Design review of a minibinder against an HMA domain-containing protein

The target is an HMA domain-containing protein from Cyanobacteriota.

Target sequence: MSLQLKVPKLACAACVNTVTKAIRSVDTTAKVEADPKTKIVRIDTQREEAEIKAAIASVGYPAA

Starting binder sequence: SRRERYRMYIRLFEIMSRDRRRGRRAFREMVRDKGLSDDEFNEKAKLLEDQTDVTDFRIKNGSAAAAQEALDEFAALAEEIMEDIN

Predicted complex (target, then binder):
């Protein structure tokens, strides 16, 4: 399942790493592509969108 | 030095966390000699302000280790911004 989320506070490589780690804490096999310029995060995962959004929010980077 | 820059970035976070206007003013002083347009300044200031919100959140809601990581992320963003300006 492919998800596309807007993460407005995604600003730099360190932020991308934090968000990616949060997603992978829920799904260790997730493929994550994040772009700090567009603030778009694309996730290929078997987990529900709500679970992924909760993980990202828990580290301070809520999806819009 | 690297330690002095890190301390300066953490001080900027502390100011921004307490008072956004004072934090934005402190950042303007840091870059006053770099020739940024108003638009360039506002863009970079917004990045730091958003990261301040993230850092505040993680300090309030996380472990001591998560808080330290958040401070390091703020400093890394600030360093990236300063390198980009030069």
């Amino acid at each position: 399942m492919s998800l596309q989320l807007k993460v407005p506070k995604l600003a730099c490589a360190a932020c991308v790493n934090t968000v990616t780690k949060a997603i992978r804490s829920v799904d260790t096999t997730a493929k994550v592509e994040a772009d700090p310029k567009t603030k778009i995060v694309r996730i290929d995962t078997q987990r529900e969108e709500a679970e992924i959004k909760a993980a990202i929010a828990s580290v301070g980077y809520p999806a819009a | 030095s690297r330690r002095e820059r890190y301390r300066m970035y953490i001080r900027l976070f502390e100011i921004m966390s307490r008072d956004r206007r004072r934090g934005r003013r402190a950042f303007r002083e840091m870059v006053r000699d770099k020739g940024l347009s108003d638009d360039e300044f506002n863009e970079k200031a917004k990045l730091l302000e958003d990261q301040t919100d993230v850092t505040d959140f993680r300090i309030k809601n996380g472990s001591a280790a998560a808080a330290q990581e958040a401070l390091d992320e703020f400093a890394a963003l600030a360093e990236e911004i300063m390198e980009d300006i030069n």

All structures and effects on binding here are a prediction model's estimates, presumably reasonable but never measured.

The first design mutates the binder with p.Gln51His and p.Arg58Lys in helix 3 and p.Glu80Arg in helix 4. In the starting baseline, Gln51 hydrogen-bonds to target Tyr61, Arg58 rests against target Val59, and Glu80 grazes target Cys12 and Ala13. The design ranks far lower. It has no reliable placement on the target, so the loss cannot be traced to any one mutation.

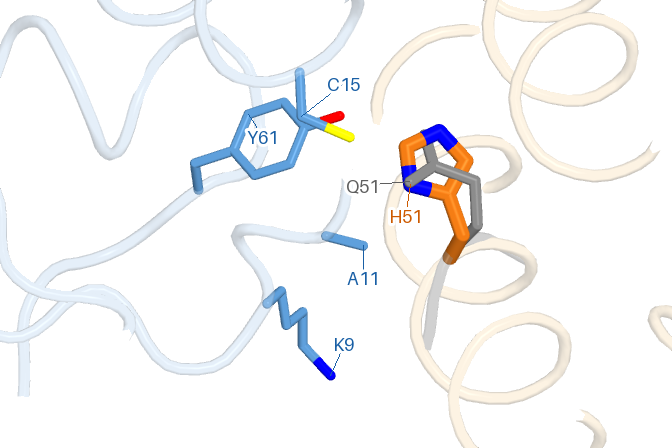
Binder p.Gln51His is overlaid on the baseline pose, old side chain gray and new orange, with target Lys9, Ala11, Cys15 and Tyr61 in blue. Each close-up shows one of several predicted models, with close polar atoms joined by dashes; the text counts only contacts that most of the models share.

Next come p.Asp56Glu in helix 3 and p.Leu71Lys and p.Asp84Glu in helix 4, at positions with no lasting target contact. Together they are predicted to improve binding, and they enter the baseline. The new residues also stay off the target, so contacts do not explain the gain.

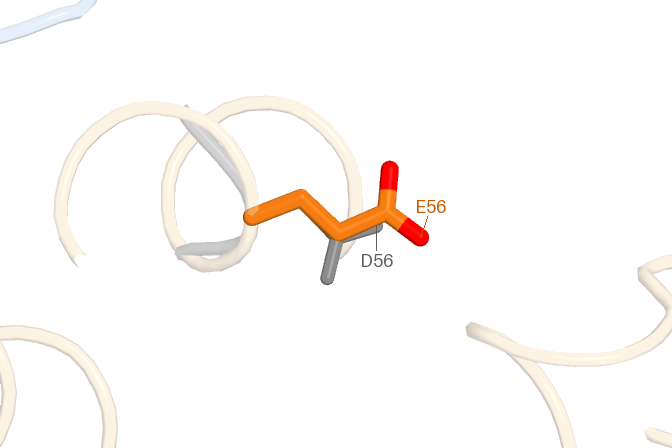
Binder p.Asp56Glu has no target residue near enough to show.

The third design combines p.Asp50Glu, p.Arg58Lys, p.Glu73Asp and p.Glu80Arg. Asp50 lies against target Lys9, Arg58 meets target Val59, and Glu80 skims target Cys12 and Ala13. Glu73, in helix 4, touches target Ala14 and hydrogen-bonds to target Thr18 and Tyr61. Predicted binding weakens sharply, and the pose becomes uncertain. A shorter aspartate may fall short of Glu73's partners, although p.Arg58Lys and p.Glu80Arg also feature in the first loss.

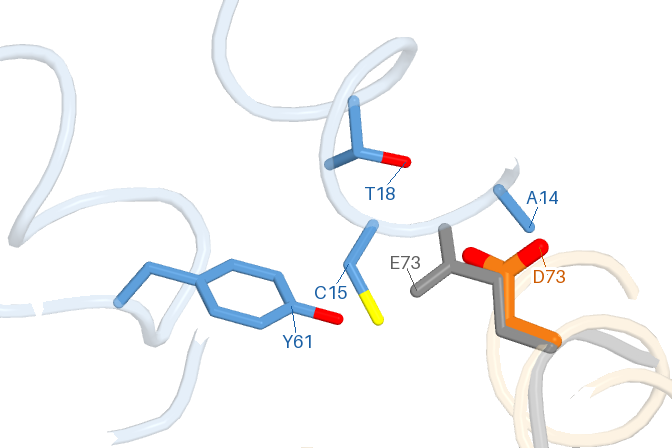
Binder p.Glu73Asp is overlaid on the baseline pose beside target Ala14, Cys15, Thr18 and Tyr61.

The mutations p.Arg58Pro, p.Leu77Pro and p.Glu80Val replace Arg58 on target Val59, helix 4's Leu77 on target Ala11 and Cys12, and Glu80 at the edge of target Cys12 and Ala13. This design ranks much lower, without a dependable pose. Proline lacks the backbone hydrogen a helix needs, so both binding helices may be distorted.

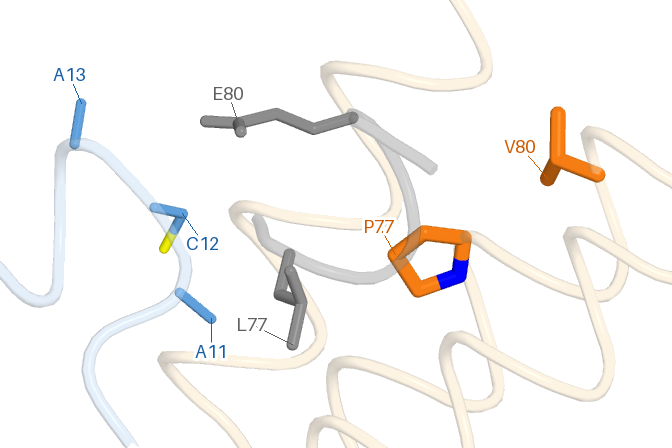
Binder p.Leu77Pro and p.Glu80Val are overlaid on the baseline pose near target Ala11, Cys12 and Ala13.

The fifth design carries p.Glu43Asp and p.Leu47Asp in helix 3 and p.Ala78Met in helix 4. Of the old residues, only Leu47 brushes the target, at Ala11 and Lys39. The set is predicted to strengthen binding and is carried forward. Asp47 sits against target Ala11 and forms a salt bridge with target Lys39, while binder Glu80 settles onto target Cys12 and hydrogen-bonds to the backbone of target Ala13. Pairing opposite charges plausibly helps, but its share is not isolated.

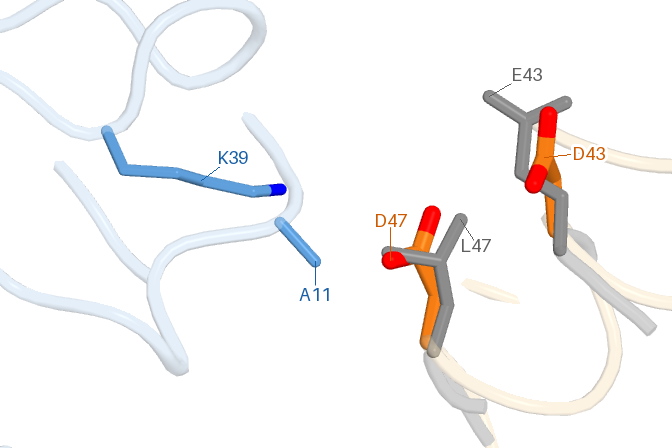
Binder p.Leu47Asp and p.Glu43Asp appear with target Ala11 and Lys39.

Two reversions, p.Asp43Glu and p.Asp47Leu, then accompany p.Arg2Lys and p.Met16Phe in helix 1. Only Asp47 engages the target, through Ala11 and Lys39. The design ranks about level with the baseline, which stays. Leu47 loses the salt bridge and makes only glancing contact, suggesting that the bridge is dispensable or that the other mutations offset its loss.

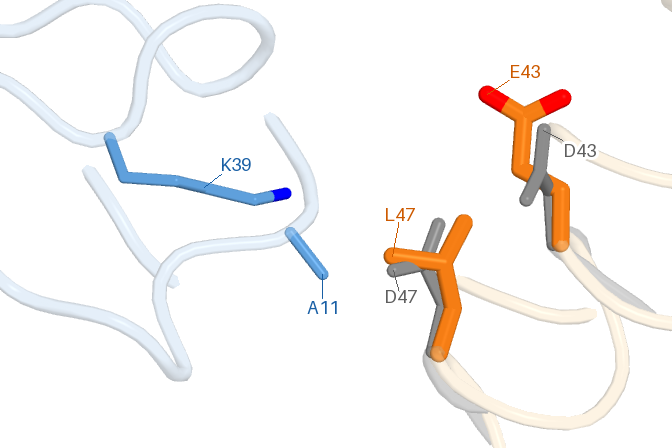
Binder p.Asp47Leu and p.Asp43Glu appear with target Ala11 and Lys39.

Helix 4 receives p.Glu69Asn, p.Glu73Met, p.Leu77Phe and p.Glu80Ile. Glu69 grazes target Lys21, Glu73 hydrogen-bonds to target Thr18 and Tyr61, Leu77 covers target Ala11 and Cys12, and Glu80 bonds to the backbone of target Ala13. These mutations are predicted to impair binding severely. Asn69 makes no lasting contact and Met73 only skims target Ala14 and Thr18, while Phe77 and Ile80 keep the old packing. The hydrogen bonds lost at 73 and 80, which these nonpolar side chains do not replace, are a likely cause.

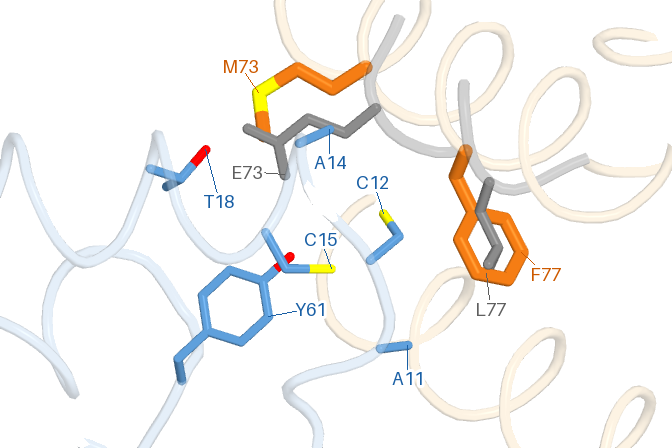
Binder p.Glu73Met and p.Leu77Phe appear with target Ala11, Cys12, Ala14, Thr18 and Tyr61.

The eighth design introduces p.Asp53Tyr and p.Val54Met in helix 3 and p.Ala76Tyr and p.Leu77Trp in helix 4. Asp53 forms a salt bridge with target Lys9, and Val54 nestles among target Lys9, Gly60 and Tyr61. Ala76 brushes target Ala14, and Leu77 meets target Ala11 and Cys12. It ranks far below the baseline and cannot be placed with confidence. Every replacement is larger, so crowding may compound the loss of the charge pair.

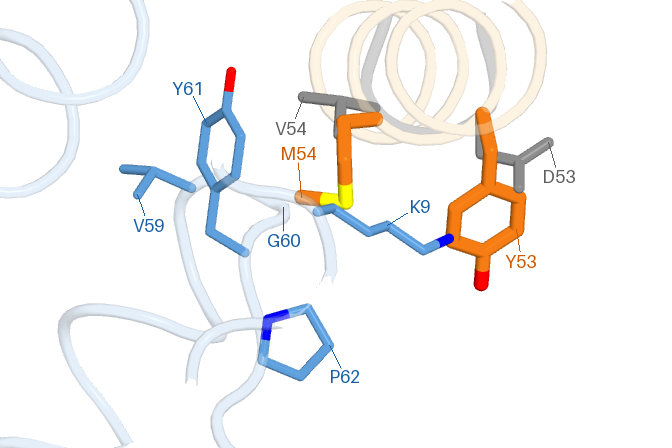
Binder p.Val54Met and p.Asp53Tyr are overlaid on the baseline pose near target Lys9, Gly60 and Tyr61.

In helix 2, p.Arg25Glu and p.Met30Leu alter residues off the interface, while p.Asp47Glu lengthens the acid that touches target Ala11 and pairs with target Lys39. Binding is predicted to weaken. Glu47 still meets Ala11 but forms no salt bridge, so geometry may matter as well as charge. The helix 2 mutations could also contribute.

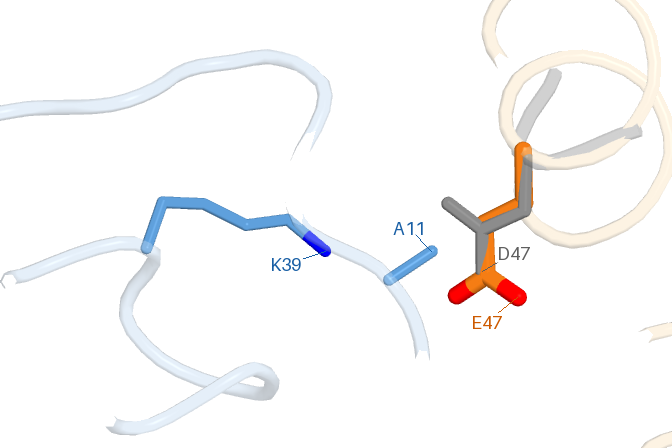
Binder p.Asp47Glu is shown with target Ala11 and Lys39.

The tenth design changes helix 3 with p.Asp47Val, p.Asp50Ile, p.Val54Glu and p.Arg58Tyr. Asp47 pairs with target Lys39, Asp50 touches target Lys9, Val54 meets target Lys9, Gly60 and Tyr61, and Arg58 lies on target Val59. The result ranks much lower, and no trustworthy complex emerges. Removing acids near the lysines and putting a charge into valine's packing site could both be costly.

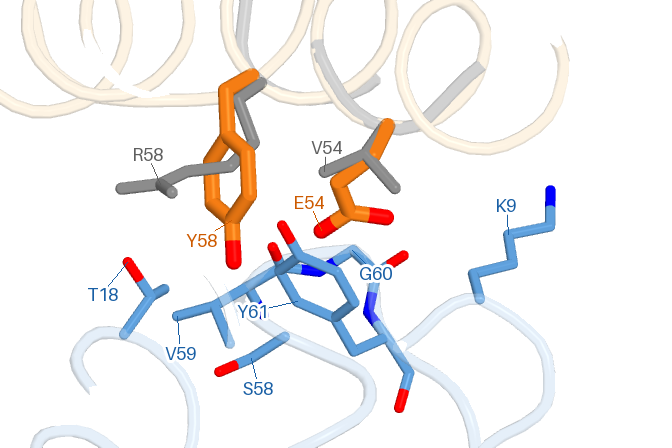
Binder p.Val54Glu and p.Arg58Tyr are overlaid on the baseline pose near target Lys9, Val59, Gly60 and Tyr61.

With p.Asp50Gln, p.Asp53Glu and p.Arg58Thr, the next design replaces the aspartates beside target Lys9 and the arginine on target Val59. The combination is predicted to impair binding greatly, leaving the pose unresolved. Lys9 may need precisely placed negative charge, or threonine may be too short to reach Val59.

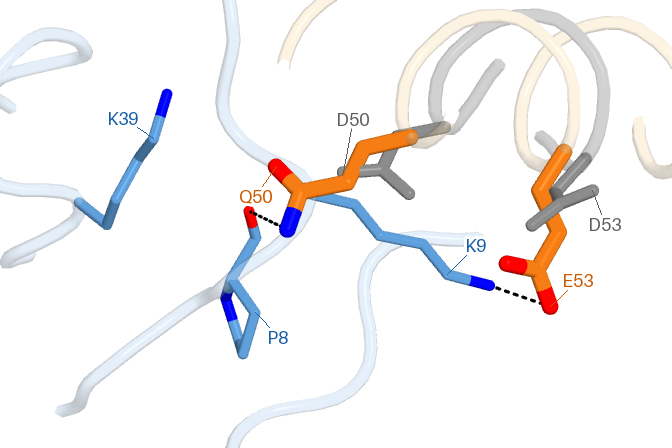
Binder p.Asp50Gln and p.Asp53Glu are overlaid on the baseline pose near target Pro8, Lys9 and Lys39.

The twelfth design makes p.Arg21Ala, p.Arg22Ala and p.Arg25Glu in helix 2 and p.Thr55Val in helix 3, where no old residue consistently meets the target. It ranks higher and becomes the baseline. The new residues add no contacts, and binder Val54 loses its contact with target Gly60, so the interface offers no explanation. Less repulsion among clustered arginines might steady the binder's fold.

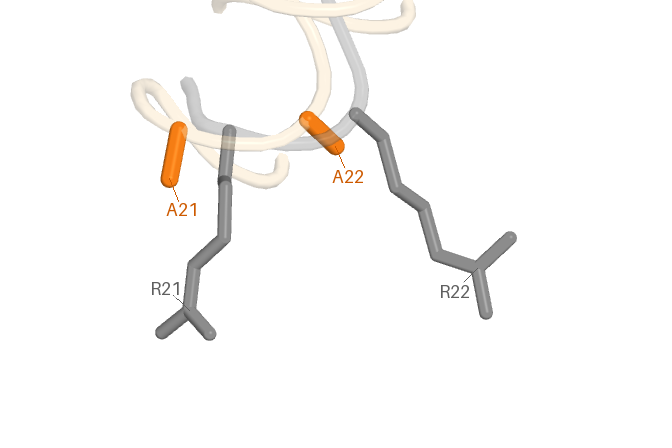
Binder p.Arg21Ala and p.Arg22Ala are shown with no target residue in range.

Next, p.Met8Arg and p.Met16Phe in helix 1 join p.Glu49Asp and p.Lys60Arg in helix 3, again at positions lacking stable target contacts. Predicted binding improves, and all four are kept. None of the replacements engages the target, so any benefit is presumably indirect.

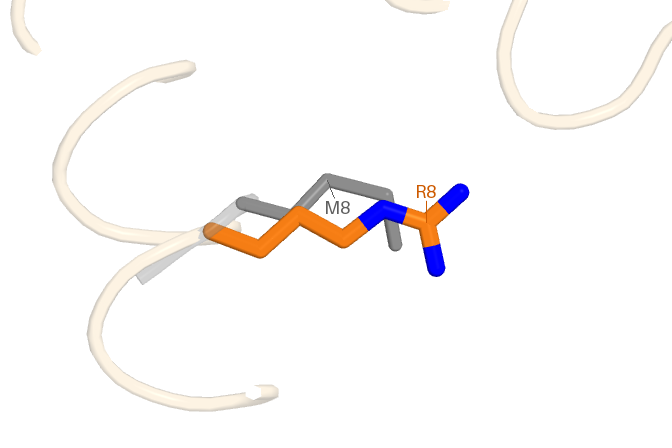
Binder p.Met8Arg is shown with no target residue nearby.

The fourteenth design combines p.Lys44Glu, p.Gln51Leu, p.Leu77Val and p.Glu80Trp. Lys44, in helix 3, is off the interface. Gln51 hydrogen-bonds to target Tyr61, Leu77 covers target Ala11 and Cys12, and Glu80 holds target Cys12 and Ala13. The design ranks far lower. Leu51 lies against target Cys15 and Tyr61 without the hydrogen bond, Val77 retains only Cys12, and Glu44 and Trp80 make no lasting contact. The added nonpolar contact apparently cannot make up for the lost bonds and packing.

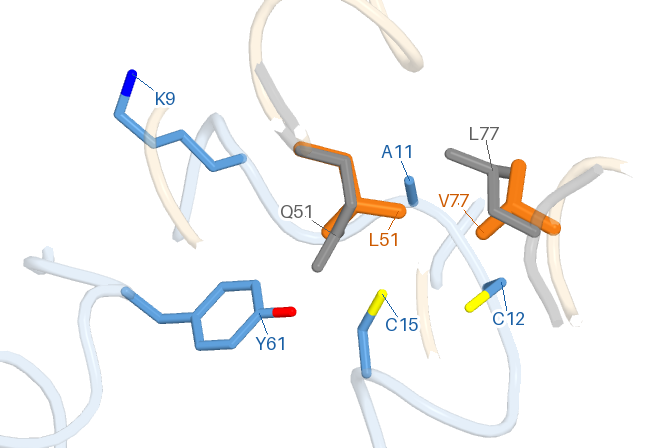
Binder p.Gln51Leu and p.Leu77Val appear with target Ala11, Cys12, Cys15 and Tyr61.

Another design brings p.Asp49Ser, p.Asp53Glu, p.Phe57Asp and p.Leu77Asn. Asp49 has no regular target partner, Asp53 pairs with target Lys9, helix 3's Phe57 spans target Ser58, Val59 and Gly60, and Leu77 rests on target Ala11 and Cys12. Binding is predicted to weaken greatly, with no convincing pose. Small polar residues probably cannot supply the packing of phenylalanine and leucine, though p.Asp53Glu also occurs in an earlier large loss.

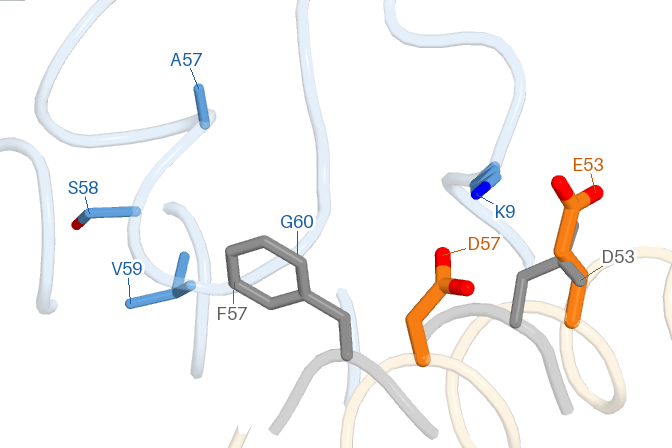
Binder p.Phe57Asp and p.Asp53Glu are overlaid on the baseline pose near target Lys9, Ser58, Val59 and Gly60.

The sixteenth design carries p.Glu4Ala, p.Asp47Glu, p.Leu77Phe and p.Glu84Asp. Glu4, in helix 1, is off the interface, Asp47 pairs with target Lys39, Leu77 meets target Ala11 and Cys12, and Glu84 grazes target Lys37. It ranks lower. Glu47 only brushes target Ala11 and Lys39, Phe77 keeps leucine's partners, and Ala4 and Asp84 have none. Binder Gln51 gains a hydrogen bond to the backbone of target Lys9, and binder Glu73 gains packing against target Tyr61. The missing salt bridge may contribute, but the level result with Leu47 argues against that being the whole explanation.

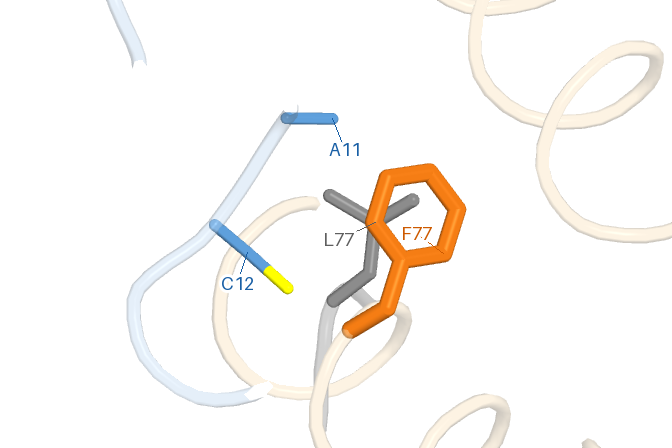
Binder p.Leu77Phe is shown with target Ala11 and Cys12.

The best overall is the thirteenth design, which also carries the mutations of the second, fifth and twelfth. It ranks far higher than the start, and its interface is predicted with confidence.

Final binder sequence: SRRERYRRYIRLFEIFSRDRAAGREAFREMVRDKGLSDDEFNDKAKDLDDQTDVVEFRIRNGSAAAAQEAKDEFAALMEEIMEEIN

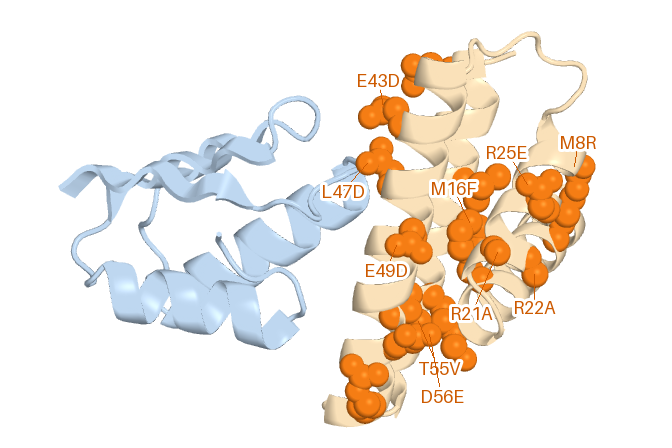
The final complex shows the target in pale blue and the binder in pale orange, with side chains changed from the start as orange spheres.

The predictions favor an interface carried by binder helices 3 and 4. Helix 3 offers short acids to the target's lysines: Asp50 and Asp53 at Lys9, and Asp47 at Lys39, although a design with Leu47 ranks similarly. Nonpolar packing comes from compact Val54 on target Lys9 and Tyr61, aromatic Phe57 across target Ser58 to Gly60, and Leu77 on target Ala11 and Cys12. Longer polar side chains supply hydrogen bonds: Gln51 to target Tyr61, Glu73 to target Thr18 and Tyr61, Arg58 to the backbone of target Val59, and Glu80 to that of target Ala13.

The predictions disfavor proline in these helices, nonpolar replacements for the hydrogen-bonding residues, bulkier or polar residues at the packing sites, and glutamate in place of the interface aspartates. Because every design changes several residues, these are patterns across groups of mutations. Apart from Asp47, every retained mutation lies outside the steady contacts, so the predictions favor preserving this binding face and varying the scaffold around it.